The target is the putative DNA-binding transcriptional regulator AlpA, from Actinomycetes.

Target sequence: MAAATKSRPRPGYANTDQAAAYLGVAKQTLANWRSTGRGPKFSRRGRVVRYRWADLDAWMAGEQR

Starting antibody Fv, numbered sequentially along each chain: VH: QVQLQQSGAEVKKPGSSVKVSCKASGGTFIFFIISWVRQAPGQGLEWMGGIDLFYDITNYAQKFQGRVTITADESTSTAYMELSSLRSEDTAVYYCAQTIRLHWALDYWGKGTLVTVSS VL: SYVLTQPPSASGTPGQRVAISCSGSNSNLGKYNIHWYQQLPGAAPKLLIYSNNKRRSGVPDRFSGSNSGTSASLAISRLQSEDEADYYCAASKYGDIDTVFGGGTKVTVL

Predicted starting complex, target first:
């Protein structure tokens, strides 16, 4: 049995740069996903885009399928 | 791109400890997951443990629990693995590797550090 | 304590297809994502396949992976001499930094 440790959702938000670095993808990849309806849930107000850390984790959990 | 630079080869006596370093460049170190994997001569890969810097979680394979300590220094972007109470069967190449959160696989690897344990 | 088992060796001639199995110590392999690593002689491992069947950028499409839920497999079609290497499966679960490696398979190109 592996010594499994479950991540807890972190409150707060990442900007696009932080989200890309966190996921290990290029910033342009996230932008492309936003424009094609793919990728993690995000919020937008004007030009400002942000991602909840919990939504990044939830999206990754779904993508592993 | 992320690069992982490991410290140089070491020769150790039984009963001593070794601490191998893994300096990251590229990416954003505070978001990294770093794993340590060893390979004895002619043998397979063996996961030893890892550290998730963002969530501050450290886990070890049961085989190494109690002998291995994995740490990181954010100011130098360097992870460390220390193995204590060394035995001849600990002679191996020790790799660090970064787990990418998108897929949870070990995507970027250091070149390895040979640790030789002999009397 | 989860164990992954691979055949110790496999071989083929150039142009053939070689498949490597990866079996878990129980029937719950479908709970894991299976990754495949190539290790050329004298080199560090390199990620080939992640998340069961997805190729890492730059990996030729003659490498493919699968996970049936009871067994995983790496297939190398159109085998080439540079494919002679050791291959390892590994299992992980999302959000769990623990990783388990299979024992490795030496592929020989005859």
């Amino acid at each position: 049995m592996a010594a499994a440790t479950k991540s807890r959702p972190r409150p707060g938000y990442a900007n696009t740069d932080q989200a890309a670095a966190y996921l290990g993808v290029a910033k342009q990849t996230l932008a492309n996903w936003r424009s094609t309806g793919r990728g993690p849930k995000f919020s937008r107000r004007g030009r400002v885009v942000r991602y909840r850390w919990a939504d990044l984790d939830a999206w990754m959990a779904g993508e592993q399928r | 791109q992320v690069q992982l630079q490991q410290s140089g080869a070491e020769v150790k006596k039984p009963g001593s400890s070794v601490k191998v370093s893994c300096k990251a460049s590229g990416g954003t170190f505070i978001f990294f997951i770093i794993s340590w994997v060893r390979q004895a001569p002619g043998q397979g890969l063996e996961w030893m443990g890892g550290i998730d810097l963002f969530y501050d979680i450290t886990n070890y394979a049961q085989k190494f629990q109690g002998r291995v300590t994995i740490t990181a220094d954010e100011s130098t972007s360097t992870a460390y693995m220390e193995l204590s109470s060394l035995r001849s069967e600990d002679t191996a190449v020790y790799y660090c590797a970064q787990t990418i959160r998108l897929h949870w696989a070990l995507d970027y690897w250091g070149k390895g550090t040979l640790v030789t344990v002999s009397s | 304590s989860y164990v992954l088992t691979q055949p110790p060796s496999a071989s083929g001639t150039p142009g053939q297809r070689v498949a490597i199995s990866c079996s878990g110590s129980n029937s719950n392999l479908g709970k894991y994502n299976i990754h495949w690593y190539q290790q050329l002689p004298g080199a560090a491992p390199k990620l080939l396949i992640y998340s069961n069947n997805k190729r890492r950028s730059g990996v030729p499409d003659r490498f493919s992976g699968s996970n049936s839920g009871t067994s995983a497999s790496l297939a190398i079609s159109r085998l080439q001499s540079e494919d002679e290497a050791d291959y390892y499966c590994a299992a992980s679960k999302y959000g769990d930094i623990d990783t388990v490696f299979g024992g490795g398979t030496k592929v020989t190109v005859l």

None of these binders has been made or tested, so every structure and outcome we discuss is a computed prediction.

## Variant 1: positions 101 and 51

We begin with heavy-chain R101I and light-chain S51L, which are predicted to weaken affinity sharply relative to the starting design. Arg101, in CDR-H3, lies against the target's Tyr22, Leu23 and Met60, while Ser51 has no steady contact. The variant yields no reliable pose. Perhaps a short, branched isoleucine cannot cover the same surface as arginine, though the mutations are not separated. We keep the starting design.

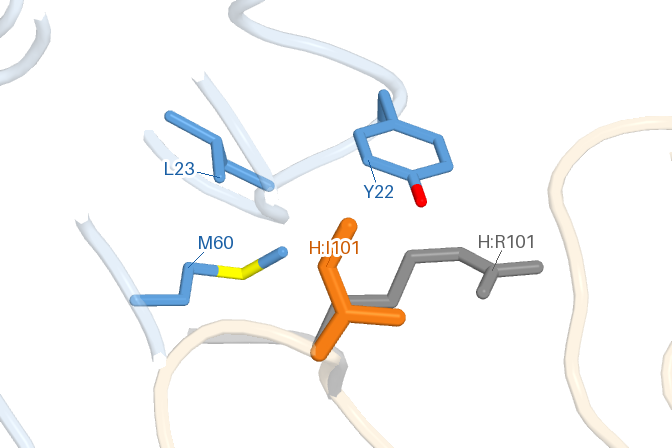
Heavy-chain R101I is overlaid on the earlier pose, with the old side chain gray, the new one orange, and target Tyr22, Leu23 and Met60 blue. In every panel, a dashed line is a polar contact in that particular model; some don't hold up in repeat predictions, and the text doesn't count them.

## Variant 2: positions 100 and 104

As a result of heavy-chain I100H and W104Q, predicted affinity increases. Ile100 simply rests on the target's Gly24; histidine keeps that contact and adds a hydrogen bond to the glycine's backbone, which plausibly suits a polar side chain. Trp104 only grazes target Gln64, and its replacement has no steady partner. Meanwhile, heavy-chain Leu102 loses its backbone hydrogen bond to target Leu23 and gains contact with Met60. We carry both mutations forward.

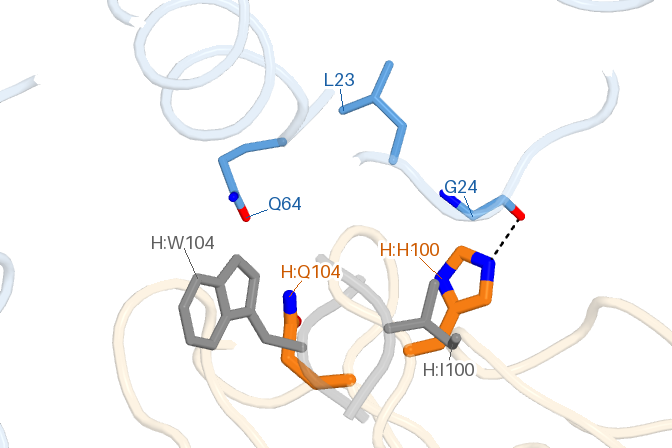
Heavy-chain I100H and W104Q appear with target Leu23, Gly24 and Gln64.

## Variant 3: positions 31 and 55

The binder bearing heavy-chain F31L and Y55W is expected to stick far less well than the best design so far. Phe31, in CDR-H1, covers the target's Gln18, Ala21, Tyr22 and Trp53, and the smaller leucine no longer reaches Gln18. In CDR-H2, tryptophan at 55 still touches target Arg10 and forms a hydrogen bond to Tyr22, but it gives up the tyrosine's contact with Ser7 and bond to Asp57. Either loss could matter, and we keep neither mutation.

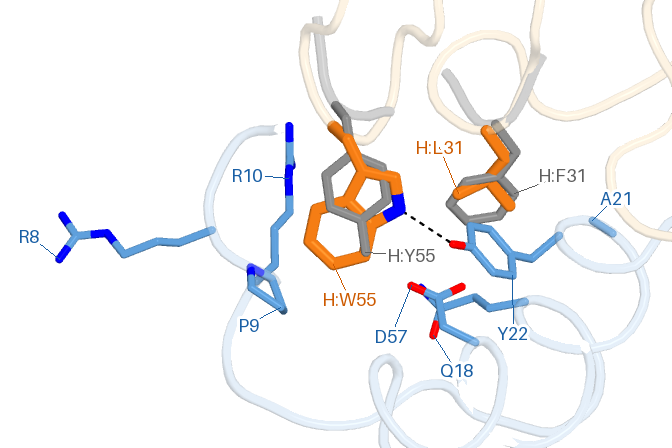
Heavy-chain Y55W and F31L are shown among target Arg10, Gln18, Ala21, Tyr22 and Asp57.

## Variant 4: positions 54 and 101

With heavy-chain F54N and R101K, the complex is likely much looser than with the best design so far. Phe54 sits against the target's Arg10, Tyr22 and Trp53, and Arg101 against Tyr22 and Met60. No dependable pose emerges. Asparagine removes an aromatic face, and lysine keeps the charge but lacks arginine's flat guanidinium group, so both may offer these residues less to pack against. We set the pair aside.

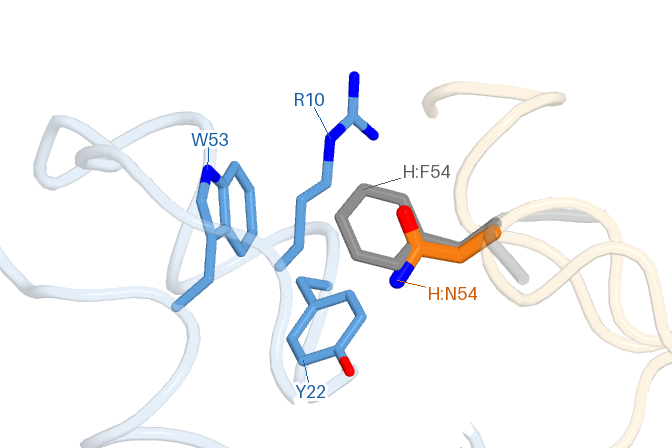
Heavy-chain F54N is laid onto the earlier pose beside target Arg10, Tyr22 and Trp53.

## Variant 5: positions 54 and 59

Next come heavy-chain F54Q and N59V, which greatly weaken predicted affinity. Asn59 only brushes the target's Ala3 and Ala4, whereas Phe54 is well engaged with Arg10, Tyr22 and Trp53. Again, the variant has no trustworthy pose. My inference is that an amide, even a longer one, is a poor substitute for a ring beside the target's aromatics. Both mutations are dropped.

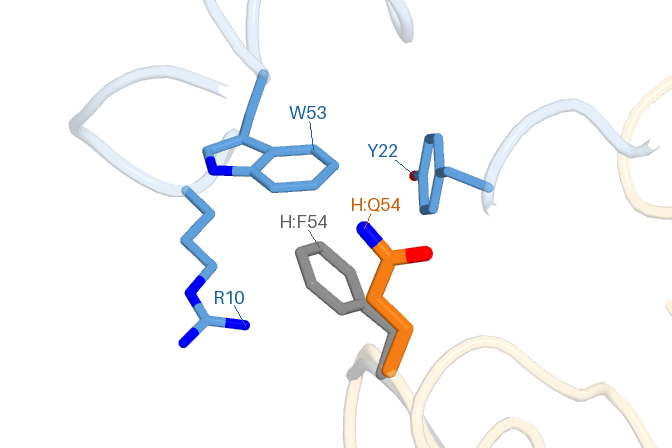
Heavy-chain F54Q is superimposed on the earlier pose near target Arg10, Tyr22 and Trp53.

## Variant 6: positions 31 and 94

With heavy-chain F31Y and light-chain Y94F, computed affinity holds about level. Tyr31 keeps the phenylalanine's packing and adds a hydrogen bond to target Gln18. In CDR-L3, removing the hydroxyl at 94 costs a bond to the backbone of target Asp57, but the ring stays on Met60 and Ala61 and now meets Gln64. The changes may offset each other, or each may matter little. The best design so far stands.

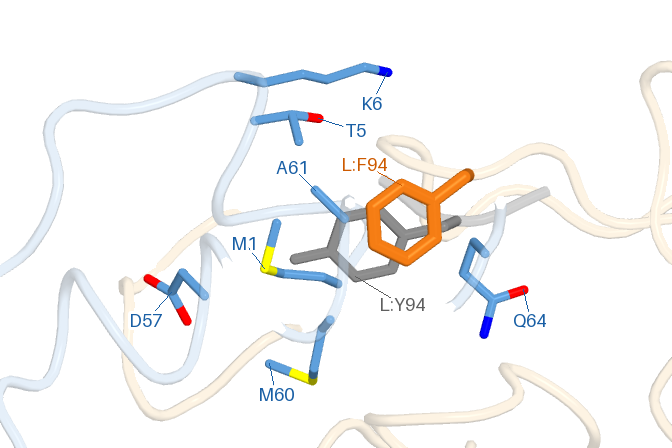
Light-chain Y94F is shown with target Asp57, Met60, Ala61 and Gln64.

## Variant 7: positions 57 and 102

The binder carrying heavy-chain I57N and L102D is predicted to hold the target far more weakly than the best design so far. Ile57 makes only glancing contact with target Thr5 and Ser7, while Leu102 nestles against Trp59 and Met60. We get no credible pose. Burying a carboxylate against those hydrophobic side chains should be costly, making aspartate the likelier cause. Neither mutation stays.

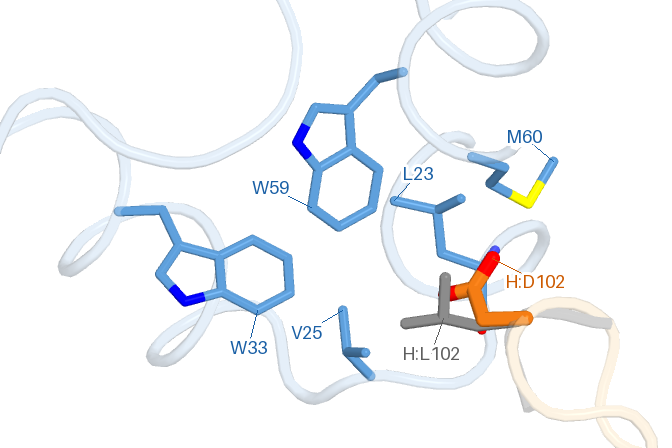
Heavy-chain L102D is placed on the earlier pose among target Leu23, Val25, Trp33, Trp59 and Met60.

## Variant 8: positions 28 and 102

The complex formed with heavy-chain T28A and L102Y is likely looser than with the best design so far. Position 28 skims target Ala21 both before and after. Tyr102 keeps the leucine's contacts with target Trp59 and Met60, reaches Glu63, and makes a backbone hydrogen bond to Gln64. These added contacts do not explain the decline, although the larger ring may fit awkwardly. We leave both behind.

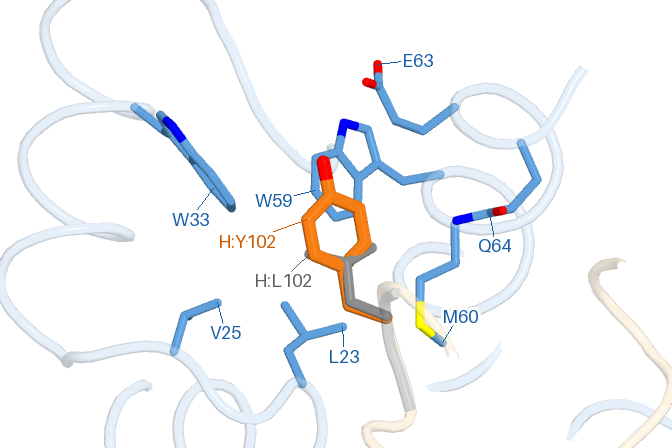
Heavy-chain L102Y is drawn with target Trp59, Met60, Glu63 and Gln64.

## Variant 9: positions 101 and 102

Now take heavy-chain R101G and L102I, which are predicted to reduce affinity severely. Glycine removes the side chain lying on target Tyr22 and Met60, and it makes the loop more flexible. Isoleucine moves the branch point of the residue facing target Trp59 and Met60. No convincing pose remains, so we cannot tell which does more harm, and we discard both.

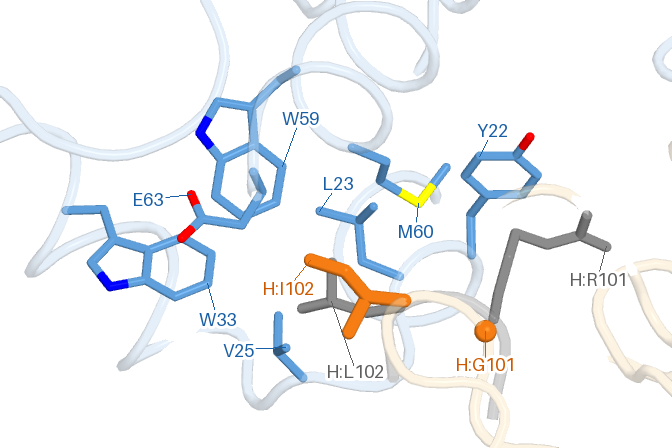
Heavy-chain L102I and R101G are overlaid on the earlier pose near target Tyr22, Leu23, Trp59 and Met60.

## Variant 10: positions 57 and 94

Following heavy-chain I57S and light-chain Y94S, predicted affinity stays about the same. Position 57 loses its faint contacts. Ser94 gives up the tyrosine's interactions with target Asp57, Met60 and Ala61, and instead touches and hydrogen-bonds to Gln64. The pose shifts, letting heavy-chain Arg101 bond to the backbone of target Tyr22, and the backbone of light-chain Gly95 to Gln64. These bonds may compensate for the lost ring, but the variant is not adopted.

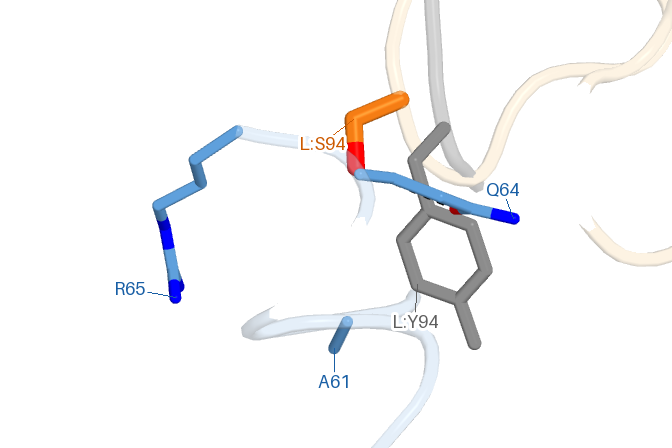
Light-chain Y94S is shown with target Ala61, Gln64 and Arg65, the old binder laid onto the new pose.

## Variant 11: positions 31 and 94

The binder bearing heavy-chain F31R and light-chain Y94F is expected to stick much worse than the best design so far. It has no reliable pose. Here we have a useful comparison, because variant 6 differs only in having tyrosine at 31. That points to the arginine, whose charge presumably suits the largely nonpolar patch of target Ala21, Tyr22 and Trp53 poorly. We do not keep this pair.

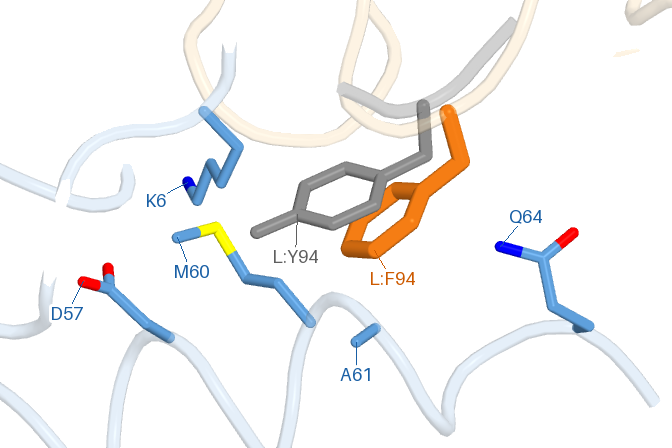
Light-chain Y94F is set onto the earlier pose beside target Asp57, Met60, Ala61 and Gln64.

## Variant 12: positions 99 and 94

With heavy-chain T99L and light-chain Y94F, the complex is likely tighter than with the best design so far. Phe94 again trades the bond to target Asp57 for contact with Gln64, while staying on Met60 and Ala61. Neither threonine nor leucine at 99 touches the target steadily, so the contacts offer no clear explanation. Leucine might support the shape of CDR-H3, but that is conjecture. Both mutations go forward.

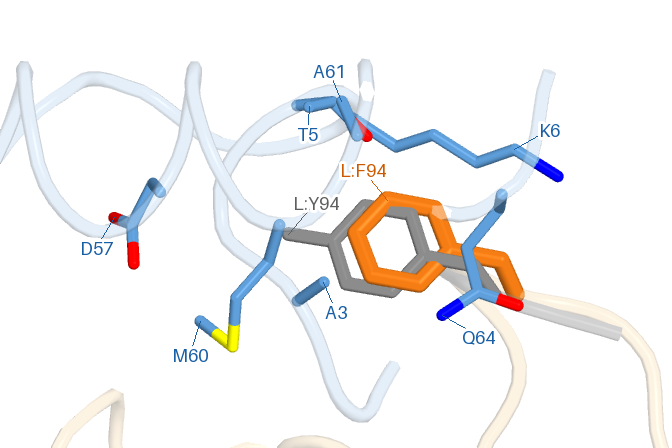
Light-chain Y94F appears alongside target Asp57, Met60, Ala61 and Gln64.

## Variant 13: positions 102 and 94

Consider heavy-chain L102F and light-chain F94L, which weaken predicted affinity. Phe102 keeps target Trp59 and Met60 and adds Glu63, but it loses the backbone hydrogen bond to Gln64 that Leu102 makes in the best design so far. Leu94 touches the same target residues as the phenylalanine, and the pose shifts. As with tyrosine, a ring at 102 may be too bulky, though position 94 could contribute. We retain neither.

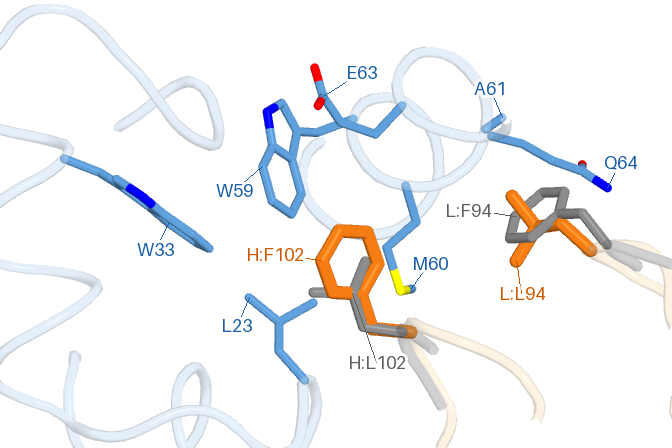
Heavy-chain L102F and light-chain F94L are shown around target Trp59, Met60, Ala61, Glu63 and Gln64.

## Variant 14: positions 31 and 100

As a result of heavy-chain F31Y and H100N, modelled affinity decreases. Tyr31 preserves the packing and again bonds to target Gln18. Asn100 keeps the hydrogen bond to the backbone of target Gly24 but no longer rests against that residue. Since tyrosine was tolerated in variant 6, I suspect the loss of the histidine ring. The best design so far is unchanged.

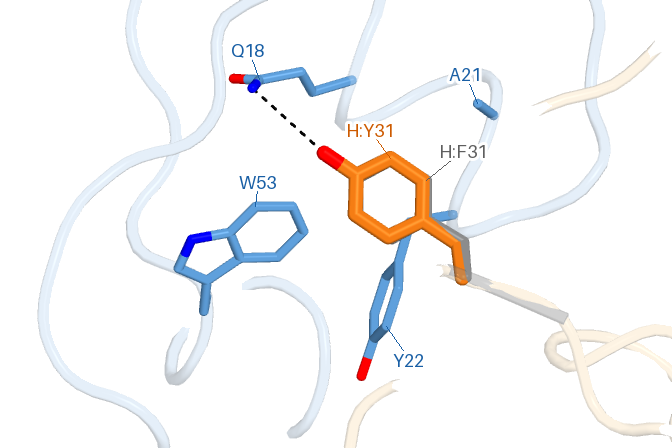
Heavy-chain F31Y is drawn against target Gln18, Ala21, Tyr22 and Trp53.

## Variant 15: positions 94 and 97

The binder with light-chain F94N and I97T is predicted to bind less well than the best design so far. Asn94 leaves target Met60 and Ala61, staying on Gln64 and bonding to its backbone; position 97 has no steady contact either way. As the pose shifts, heavy-chain Arg101 and Gln104 engage target Gln64, while light-chain Asn33 loses its bond there. Lost packing may matter, but serine at 94 was tolerated earlier, so the cause is uncertain. We drop both.

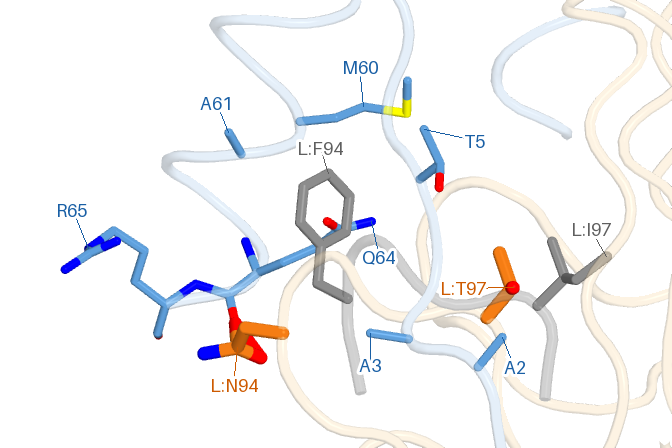
Light-chain F94N and I97T appear with target Met60, Ala61, Gln64 and Arg65.

## Variant 16: positions 31 and 57

The complex formed with heavy-chain F31Y and I57T is likely tighter than with the best design so far. Tyr31 covers the same patch as phenylalanine, this time without bonding to target Gln18, and Thr57 loses a marginal contact with Ser7. The pose shifts: heavy-chain Asp56 meets target Lys6, while Gln104 and the backbone of Arg101 engage target Gln64. Heavy-chain Tyr55 leaves target Arg10, and light-chain Asn33 loses a bond to Gln64. The benefit may come from this reseating, and we carry both mutations forward.

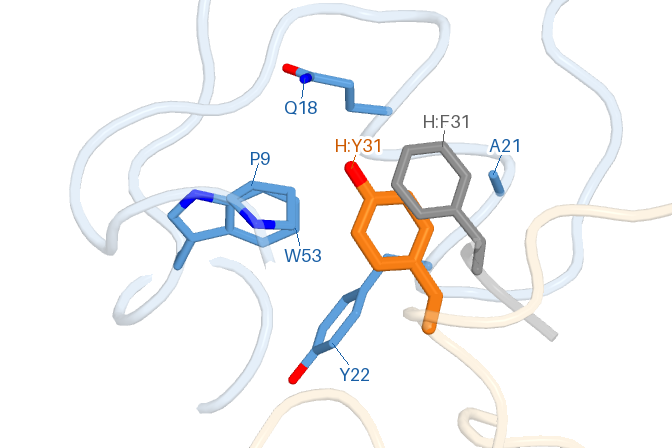
Heavy-chain F31Y is shown with target Pro9, Gln18, Ala21, Tyr22 and Trp53.

## Variant 17: positions 31 and 102

Here we have heavy-chain Y31D and L102Y, which sharply lower predicted affinity. No dependable pose is found. Aspartate replaces the ring on target Ala21, Tyr22 and Trp53 with a small charged group, while tyrosine adds bulk against Trp59 and Met60. Both echo earlier unfavorable variants, and neither is kept.

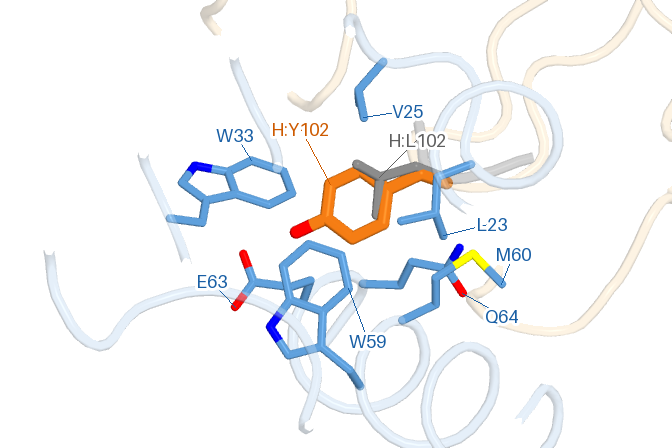
Heavy-chain L102Y is overlaid on the earlier pose near target Trp59, Met60, Glu63 and Gln64.

## What the target asks of a binder

The overall best is variant 16, with heavy-chain F31Y, I57T, T99L, I100H and W104Q and light-chain Y94F. It is predicted to bind far better than the starting design, with a confidently modelled interface.

Final sequence: VH: QVQLQQSGAEVKKPGSSVKVSCKASGGTFIYFIISWVRQAPGQGLEWMGGIDLFYDTTNYAQKFQGRVTITADESTSTAYMELSSLRSEDTAVYYCAQLHRLHQALDYWGKGTLVTVSS VL: SYVLTQPPSASGTPGQRVAISCSGSNSNLGKYNIHWYQQLPGAAPKLLIYSNNKRRSGVPDRFSGSNSGTSASLAISRLQSEDEADYYCAASKFGDIDTVFGGGTKVTVL

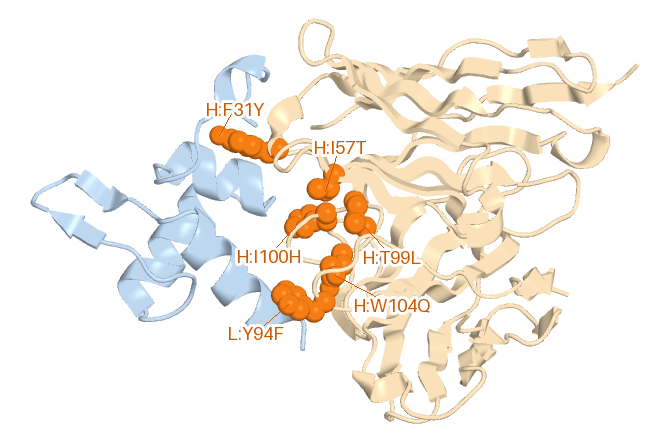
The whole final complex has the target in pale blue, the binder in pale orange, and the side chains that differ from the start as orange spheres.

Because the mutations came in pairs, most lessons remain inferences. Around the target's Tyr22 and Trp53, the predictions favor heavy-chain aromatics: phenylalanine or tyrosine at 31, and phenylalanine at 54. Beside them, heavy-chain Tyr55 hydrogen-bonds to target Asp57, and Asp56 forms a salt bridge with Lys6.

In CDR-H3, they favor histidine at 100, which both covers target Gly24 and bonds to its backbone; arginine at 101, across Tyr22 and Met60; and leucine at 102, against Trp59 and Met60. Target Gln64 gathers heavy-chain Gln104, the backbones of 101 and 102, and light-chain Asn33. Light-chain 94 seems more flexible, though the best design puts phenylalanine there, on target Ala61 and Gln64.

On the heavy chain, the predictions discourage charges at 31, amides at 54, replacing Arg101, and aspartate or aromatic rings at 102. Throughout, extra contacts or a new hydrogen bond do not by themselves mean tighter predicted binding.